Q: What surface does this 90-residue minibinder cover on its target, the dTTP/UTP pyrophosphatase of Wolbachia sp. subsp. Drosophila simulans?

Target: MTERSLNNLILASSSKRRIALLKQINIEPGLILPADIDEAPLKKELPKDYSIRMAKSKAEKIQSSNPNYFVLGVDTVVACGRRILLKAENVEQAEKCIRLLSGRRHRVYTSVCLLTPDQSKQHIRTVVTIVKFKRLSEQEIKYYLASEEWKNRAGGCNIQGLAGVFVLFLRGSYSSVIGLPLHETYCLLSNYFNFNLY

Starting binder: MKKYEEMEEDELVDKINQYLNELDDLSMQSGKEILVQFDPDESGEAGYYTLDQLEEKANEGEYSDKEMIKLLKRLEKKIKKLRKEIKKNQ

A model of the two together, with the target as the first chain:
Amino acid sequence: MTERSLNNLILASSSKRRIALLKQINIEPGLILPADIDEAPLKKELPKDYSIRMAKSKAEKIQSSNPNYFVLGVDTVVACGRRILLKAENVEQAEKCIRLLSGRRHRVYTSVCLLTPDQSKQHIRTVVTIVKFKRLSEQEIKYYLASEEWKNRAGGCNIQGLAGVFVLFLRGSYSSVIGLPLHETYCLLSNYFNFNLY
Amino acid sequence: MKKYEEMEEDELVDKINQYLNELDDLSMQSGKEILVQFDPDESGEAGYYTLDQLEEKANEGEYSDKEMIKLLKRLEKKIKKLRKEIKKNQ
Repeated sequence: MTERSLNNLILASSSKRRIALLKQINIEPGLILPADIDEAPLKKELPKDYSIRMAKSKAEKIQSSNPNYFVLGVDTVVACGRRILLKAENVEQAEKCIRLLSGRRHRVYTSVCLLTPDQSKQHIRTVVTIVKFKRLSEQEIKYYLASEEWKNRAGGCNIQGLAGVFVLFLRGSYSSVIGLPLHETYCLLSNYFNFNLY
Repeated sequence: MKKYEEMEEDELVDKINQYLNELDDLSMQSGKEILVQFDPDESGEAGYYTLDQLEEKANEGEYSDKEMIKLLKRLEKKIKKLRKEIKKNQ
């Protein structure tokens, strides 16, 4: 088991949610370096595969310039069936997504990829969570869109905010839906780092 | 409605997800977990499947078009049966 300081860990994400989730379990990466990669899905790419490829690509991009670091890449994908619901860039896209999710189950895939500095090891975990929304009234849709909480969220979904009222059930990992599966991330990091939860 | 055999793969998957959502609504309404008897020919064993298992396999590309059509027919029958049972108990 390699004993390393968390100063040698890079989080390849600028997500405030992921930073906060790591802090909940007393993990503060030494560096936070967002990856700027092409996030377009491939033709007919399935949502699970897309989430894995994105997490890997983000970690690889950051490690290419930081080869002596452990790098944690993360990606969160909202899917309805096989449809990947990308980040909504405008209200029209957000409305289309929320109407599609109304009264339906969707899946949230969060993949984490840990790259080791010797480049001999790549560790990937994918967590799938099922979320079901109530059927939304026109007034509920209008109110949610006006809140602008949909911005920069996969599928326009922000269940920590107003959309939390829409959730009839969630089966899986709440932290994974928010952006980082705490159990799986802790297990991956504990193979390489000594840290105290207590 | 278009015959299942005339549907493209994406259409079959969309219809499967629609039927699974209807069954999920019925499960919540009745308070009972729903199991679907299904024989996936080559993609698994004949038996009883949860809605989550069926959804996962269909959405992750594990069923052939033939298997998806077979599943659609089975789901349609299950929905019809459960709707009758709920009406009788009201």

A: Its first two helices lie across strands and a loop rich in positive charge, including target Arg82, Arg104, Arg105 and Lys132. All structures and effects on binding here are computed, not measured, and reflect how a structure prediction model judges the interface. Each variant is compared with the template, the best design so far.

Q: Binder Asp25, in helix 1, forms a salt bridge with target Lys132. What does Asp25Tyr do?

A: It is predicted to impair binding severely. The binder can no longer be placed reliably, perhaps because a bulky, neutral ring cannot replace the charge pair.

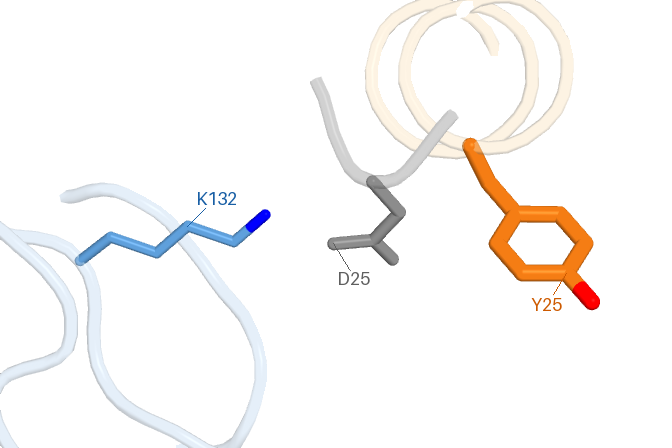
Asp25Tyr, with the old side chain in gray, the new one in orange and target Lys132 in blue. Throughout, dashed lines are the polar contacts of just the one model drawn; the text counts only contacts that most of the models share.

Q: Further along that helix, Met28 rests against target Lys132, Leu168 and Phe169. What about Met28Gly?

A: This mutation is computed to be unfavorable, and the binding geometry becomes uncertain. Glycine has no side chain to cover that nonpolar patch and may also loosen the helix.

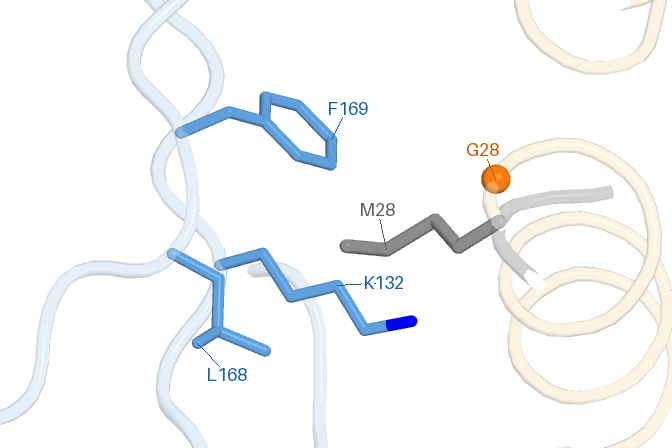
Met28Gly beside target Lys132, Leu168 and Phe169.

Q: Asp24 in helix 1 pairs with target Arg105 and Lys132 and touches Phe169. How does Asp24Trp fare?

A: It is predicted to impair binding. Tryptophan only leans on Arg105, and binder Asp25 loses its bridge to Lys132. New contacts earlier in the helix apparently cannot make up for the lost charge pairing.

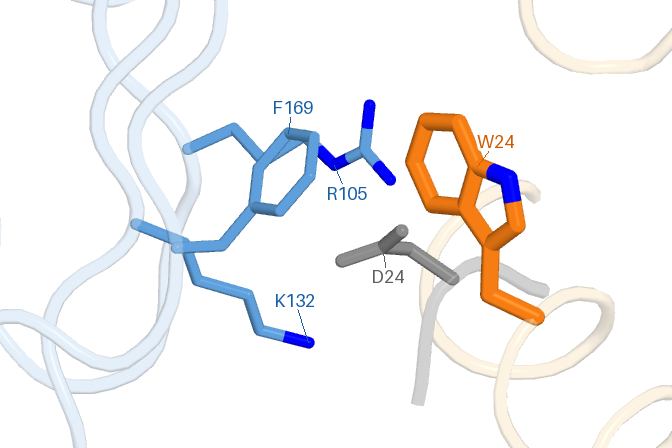
Asp24Trp with target Arg105, Lys132 and Phe169.

Q: Asn21, also in helix 1, touches target Arg104 and hydrogen-bonds to Lys132 and the Gly103 backbone. What happens with Asn21Ser?

A: It is predicted to improve binding greatly, and this variant becomes the template. Serine stays against Arg104, hydrogen-bonds to the target's Arg105 backbone and reaches Lys132 through its own backbone. Binder Asp10 and Asp14 gain salt bridges to target Arg82 and Arg104, respectively, although Asp24 loses its bridge to Lys132. The smaller side chain probably lets the helix seat better.

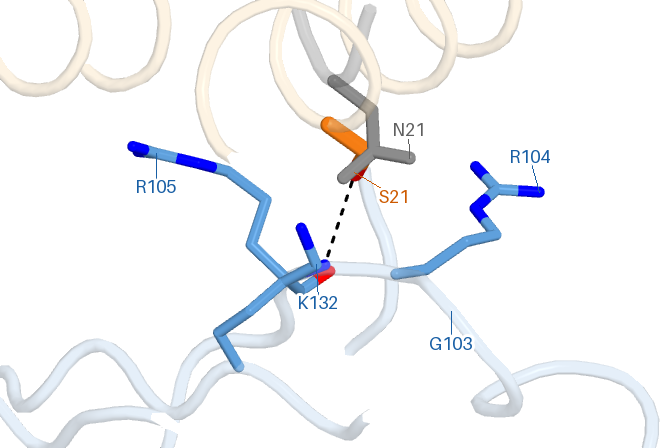
Asn21Ser among target Gly103, Arg104, Arg105 and Lys132.

Q: With that serine contacting target Arg104, Arg105 and Lys132, what does Ser21Gln do?

A: Glutamine is computed to be strongly unfavorable. It makes only a hydrogen bond to Lys132, the binder shifts, and its Asp24 loses the bridge to Arg105. The site seems to have little room for a longer side chain.

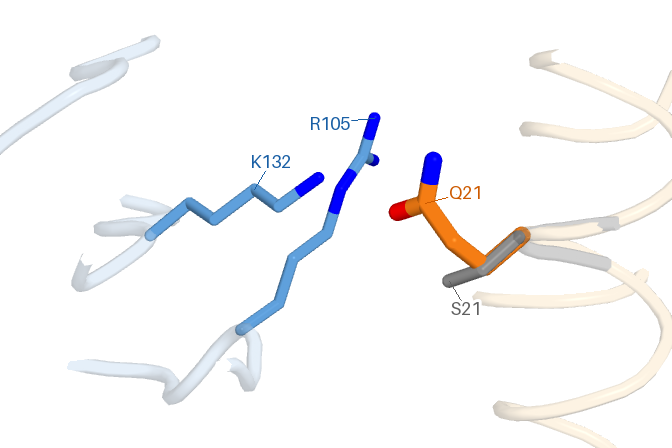
Ser21Gln near target Arg105 and Lys132, with the old binder laid onto the new pose.

Q: Early in helix 1, Glu9 lies against target Arg82 and forms a salt bridge with it. What about Glu9Gln?

A: It is predicted to impair binding, though with some doubt. Glutamine still touches Arg82, but a hydrogen bond replaces the salt bridge, suggesting that negative charge helps here.

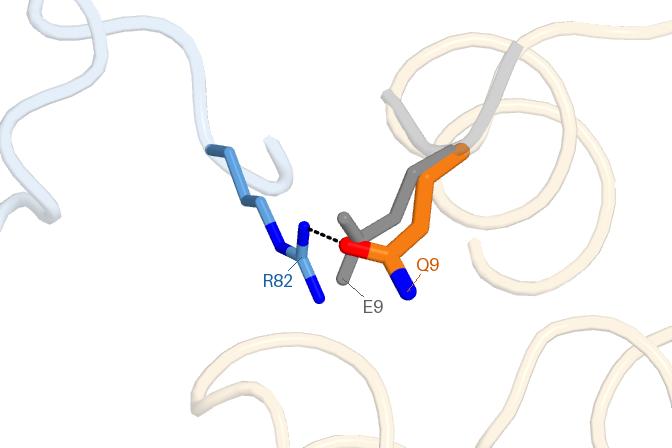
Glu9Gln next to target Arg82.

Q: In the Ser21 template, Asp25 still pairs with target Lys132. How does Asp25Tyr fare in this background?

A: Again it is computed to be highly unfavorable, with no dependable placement of the binder. The acid appears to matter with either residue at position 21.

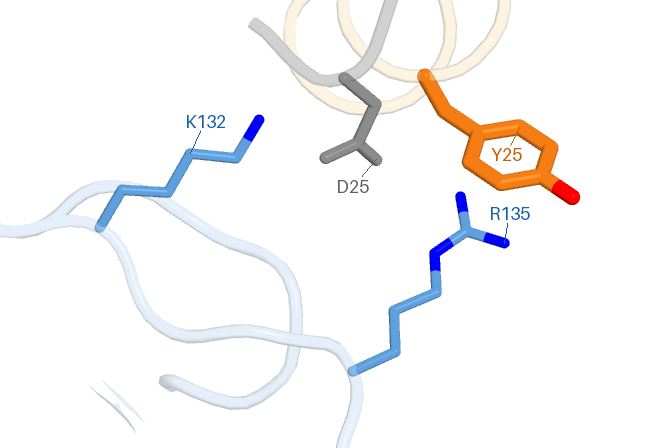
Asp25Tyr with target Lys132 and Arg135.

Q: In helix 2, Asp52 bridges target Arg105 and Arg171, touches Ile130 and hydrogen-bonds to Arg107 through its backbone. What does Asp52Glu do?

A: The mutation is predicted to impair binding sharply, leaving the complex poorly defined. Since the charge is unchanged, the extra methylene presumably carries the carboxylate out of position between the arginines.

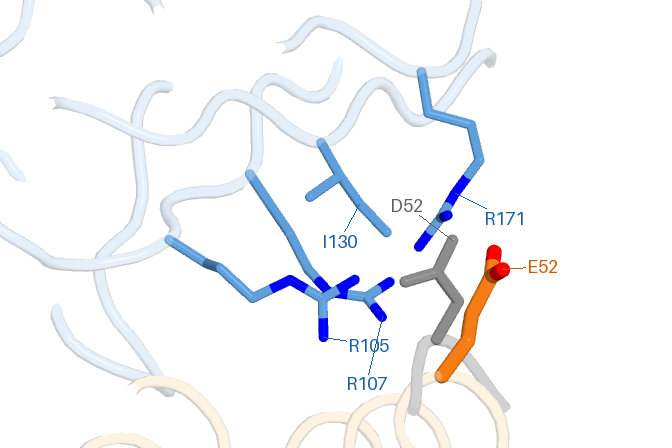
Asp52Glu among target Arg105, Arg107, Ile130 and Arg171.

Q: Leu35, in a binder loop, has no lasting contact with the target. And Leu35Glu?

A: Predicted binding is essentially unchanged. Glutamate finds no steady partner either, so adding an acid away from the interface seems to offer little.

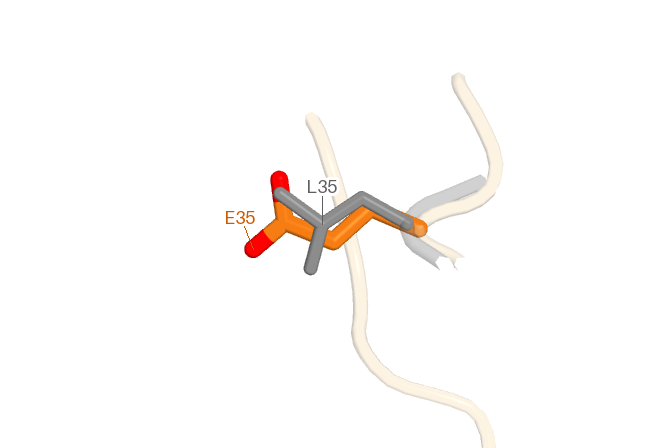
Leu35Glu, with no target residue close enough to draw.

Q: Back at binder Glu9, with its salt bridge to target Arg82, what does Glu9Asp do?

A: This is computed to be favorable, and Asp9 joins Ser21 in the template. Aspartate only grazes Arg82, while binder Val13 gains contact with target Gly81. A shorter acid may let the helix settle against that loop while keeping negative charge nearby, though the contacts explain the gain only partly.

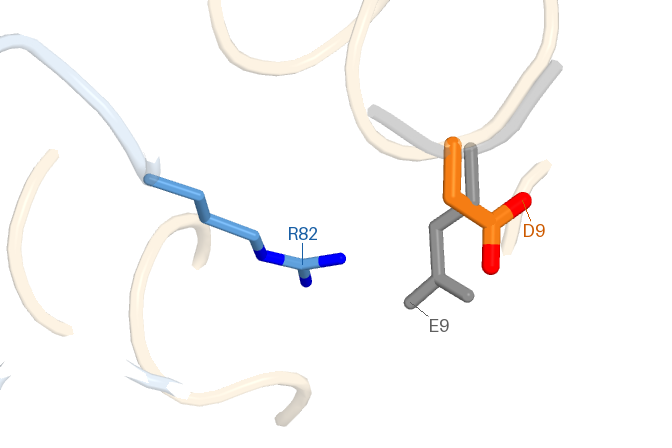
Glu9Asp beside target Arg82.

Q: Ile34 is another binder loop residue without a steady target partner. What about Ile34Val?

A: The computed effect is neutral. Valine also stays out of the interface. Elsewhere, binder Asp10 comes to rest against target Arg82, and binder Asp14 loses a bridge to target Arg83.

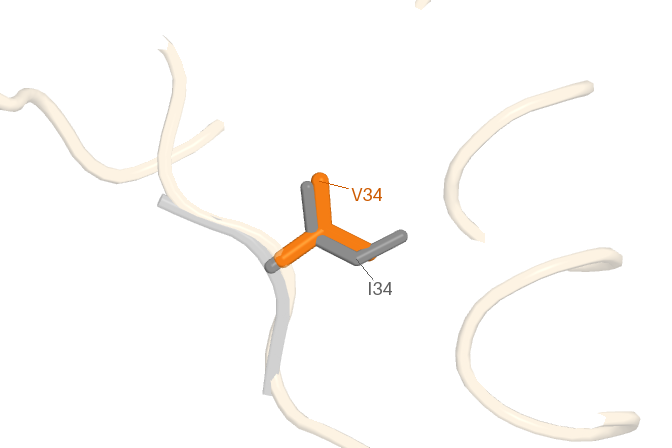
Ile34Val, with no target residue within drawing range.

Q: Glu55 in helix 2 lies along target Arg105 and Arg107, forming salt bridges with both. What happens with Glu55Tyr?

A: Binding is predicted to be greatly impaired. Tyrosine touches Arg105 but makes neither bridge, and binder Asn17 loses its hydrogen bonds to target Arg104 and Arg105. Trading charge for bulk probably disturbs the seating of both helices.

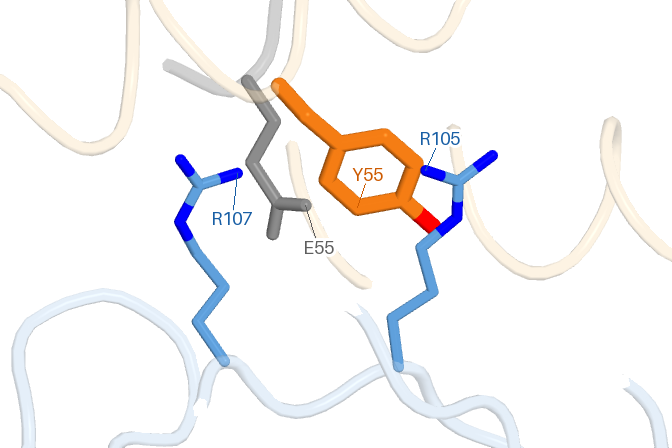
Glu55Tyr with target Arg105 and Arg107.

Q: Binder Asp52 still pairs with target Arg105 and Arg171, next to Ile130. How does Asp52Val fare?

A: Valine is computed to be very unfavorable, and no trustworthy arrangement emerges. Together with the glutamate variant, this suggests that the site needs both the charge and the short reach of aspartate.

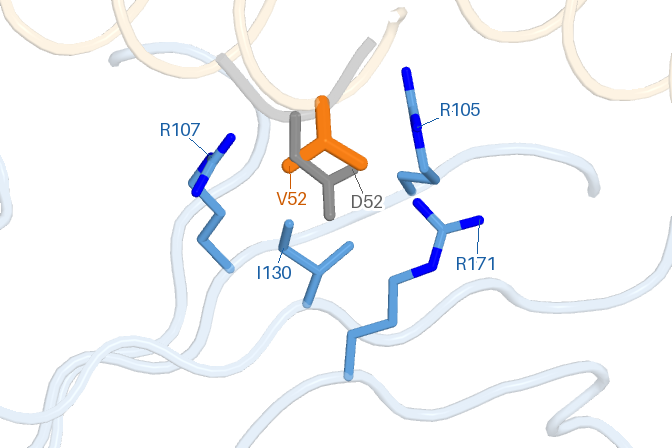
Asp52Val among target Arg105, Arg107, Ile130 and Arg171.

Q: Asn59 in helix 2 sits against target Gly81, and its backbone hydrogen-bonds to Arg82. What does Asn59Val do?

A: It is predicted to improve binding and is carried into the template. Valine preserves those contacts, although binder Asp52 and Glu55 lose their polar links to target Arg107. A compact nonpolar side chain may fit better against the glycine, but the contacts alone do not account for the gain.

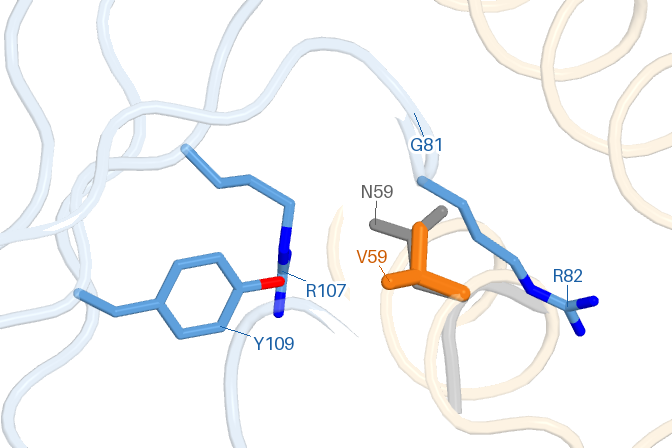
Asn59Val near target Gly81, Arg82, Arg107 and Tyr109.

Q: Asp41 lies in a binder loop and makes no persistent target contact. What about Asp41Gly?

A: Predicted binding stays about the same, so the template keeps aspartate. Glycine likewise has no regular partner, which fits a position outside the interface.

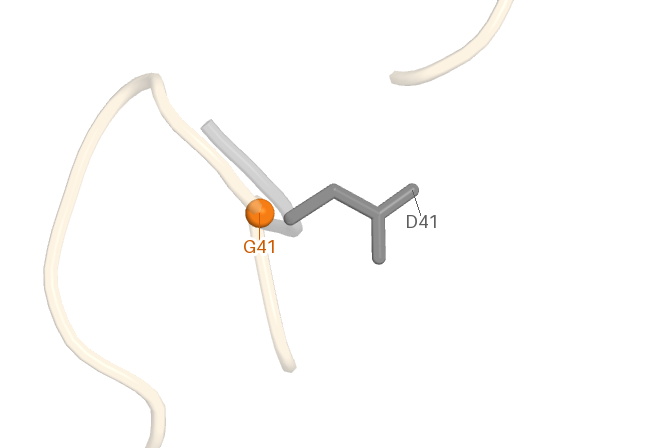
Asp41Gly, with no target residue near enough to show.

Q: Binder Glu55 now touches target Arg105 and Arg107 but forms a salt bridge only with Arg105. What does Glu55Asp do?

A: It is computed to be neutral, and Glu55 stays. Aspartate pairs with both arginines but no longer lies along them, and binder Asp10 loses a bridge to target Lys44. These changes may cancel, leaving either acid suitable.

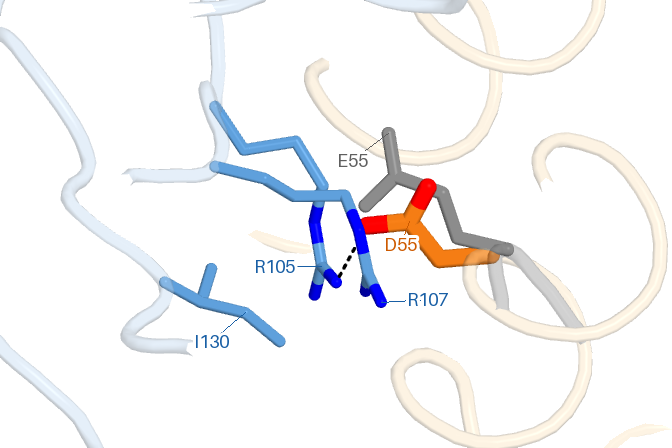
Glu55Asp with target Arg105, Arg107 and Ile130.

Q: Asp10 in helix 1 forms salt bridges with target Lys44 and Arg82. How does Asp10Tyr fare?

A: It makes little difference to predicted binding and is not kept. Tyrosine has no stable target contact, and binder Asp25 loses a bridge to target Arg135. The contacts do not explain this tolerance, though these particular bridges may simply contribute little.

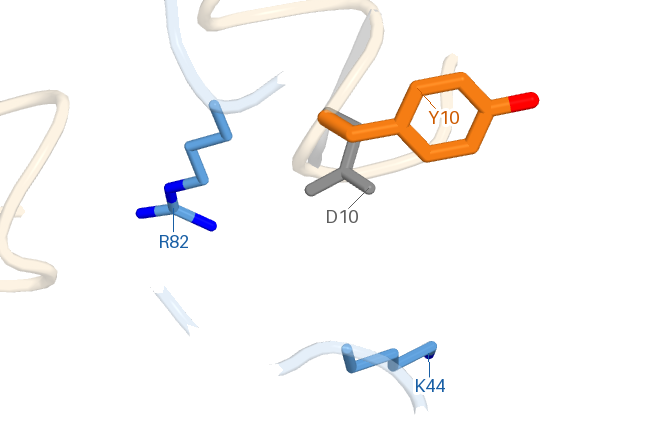
Asp10Tyr near target Lys44 and Arg82.

Q: Which design comes out best overall?

A: The Glu9Asp/Asn21Ser/Asn59Val variant. Its mutations together are predicted to improve binding greatly over the start, and its interface is modelled with confidence.

Final binder: MKKYEEMEDDELVDKINQYLSELDDLSMQSGKEILVQFDPDESGEAGYYTLDQLEEKAVEGEYSDKEMIKLLKRLEKKIKKLRKEIKKNQ

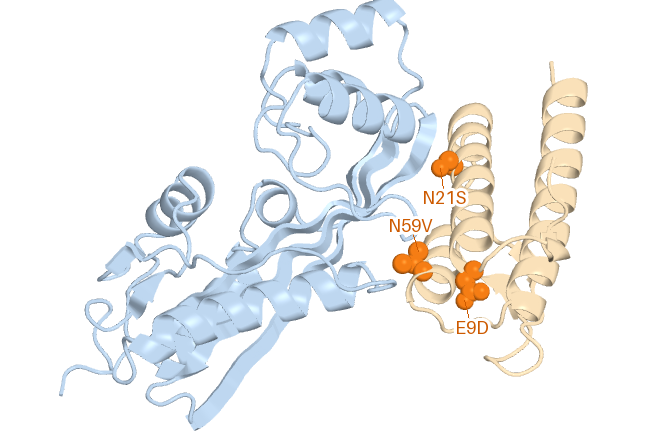
The final complex, with the target in pale blue, the binder in pale orange and the Glu9Asp/Asn21Ser/Asn59Val side chains as orange spheres.

Q: What does this target want from a binder?

A: The predictions favor well-placed acids facing its basic strands: binder Asp24 at target Arg105, Asp25 at Lys132, Asp52 between Arg105 and Arg171, and either acid at position 55 beside Arg105 and Arg107. They also favor compact residues at several contact points, with serine at binder position 21 against the strand, and aspartate at 9 and valine at 59 near the target's Gly81 and Arg82. Binder Met28 supplies nonpolar cover for target Leu168 and Phe169.

On the binder, they argue against aromatic replacements for the acids at 24, 25 and 55, a longer side chain at 21, glycine at 28, and either lengthening Asp52 or removing its charge. The mutations at loop positions 34, 35 and 41 offer no predicted gain, and position 10 tolerates losing its salt bridges, so where a charge sits appears to matter more than how much charge the binder carries.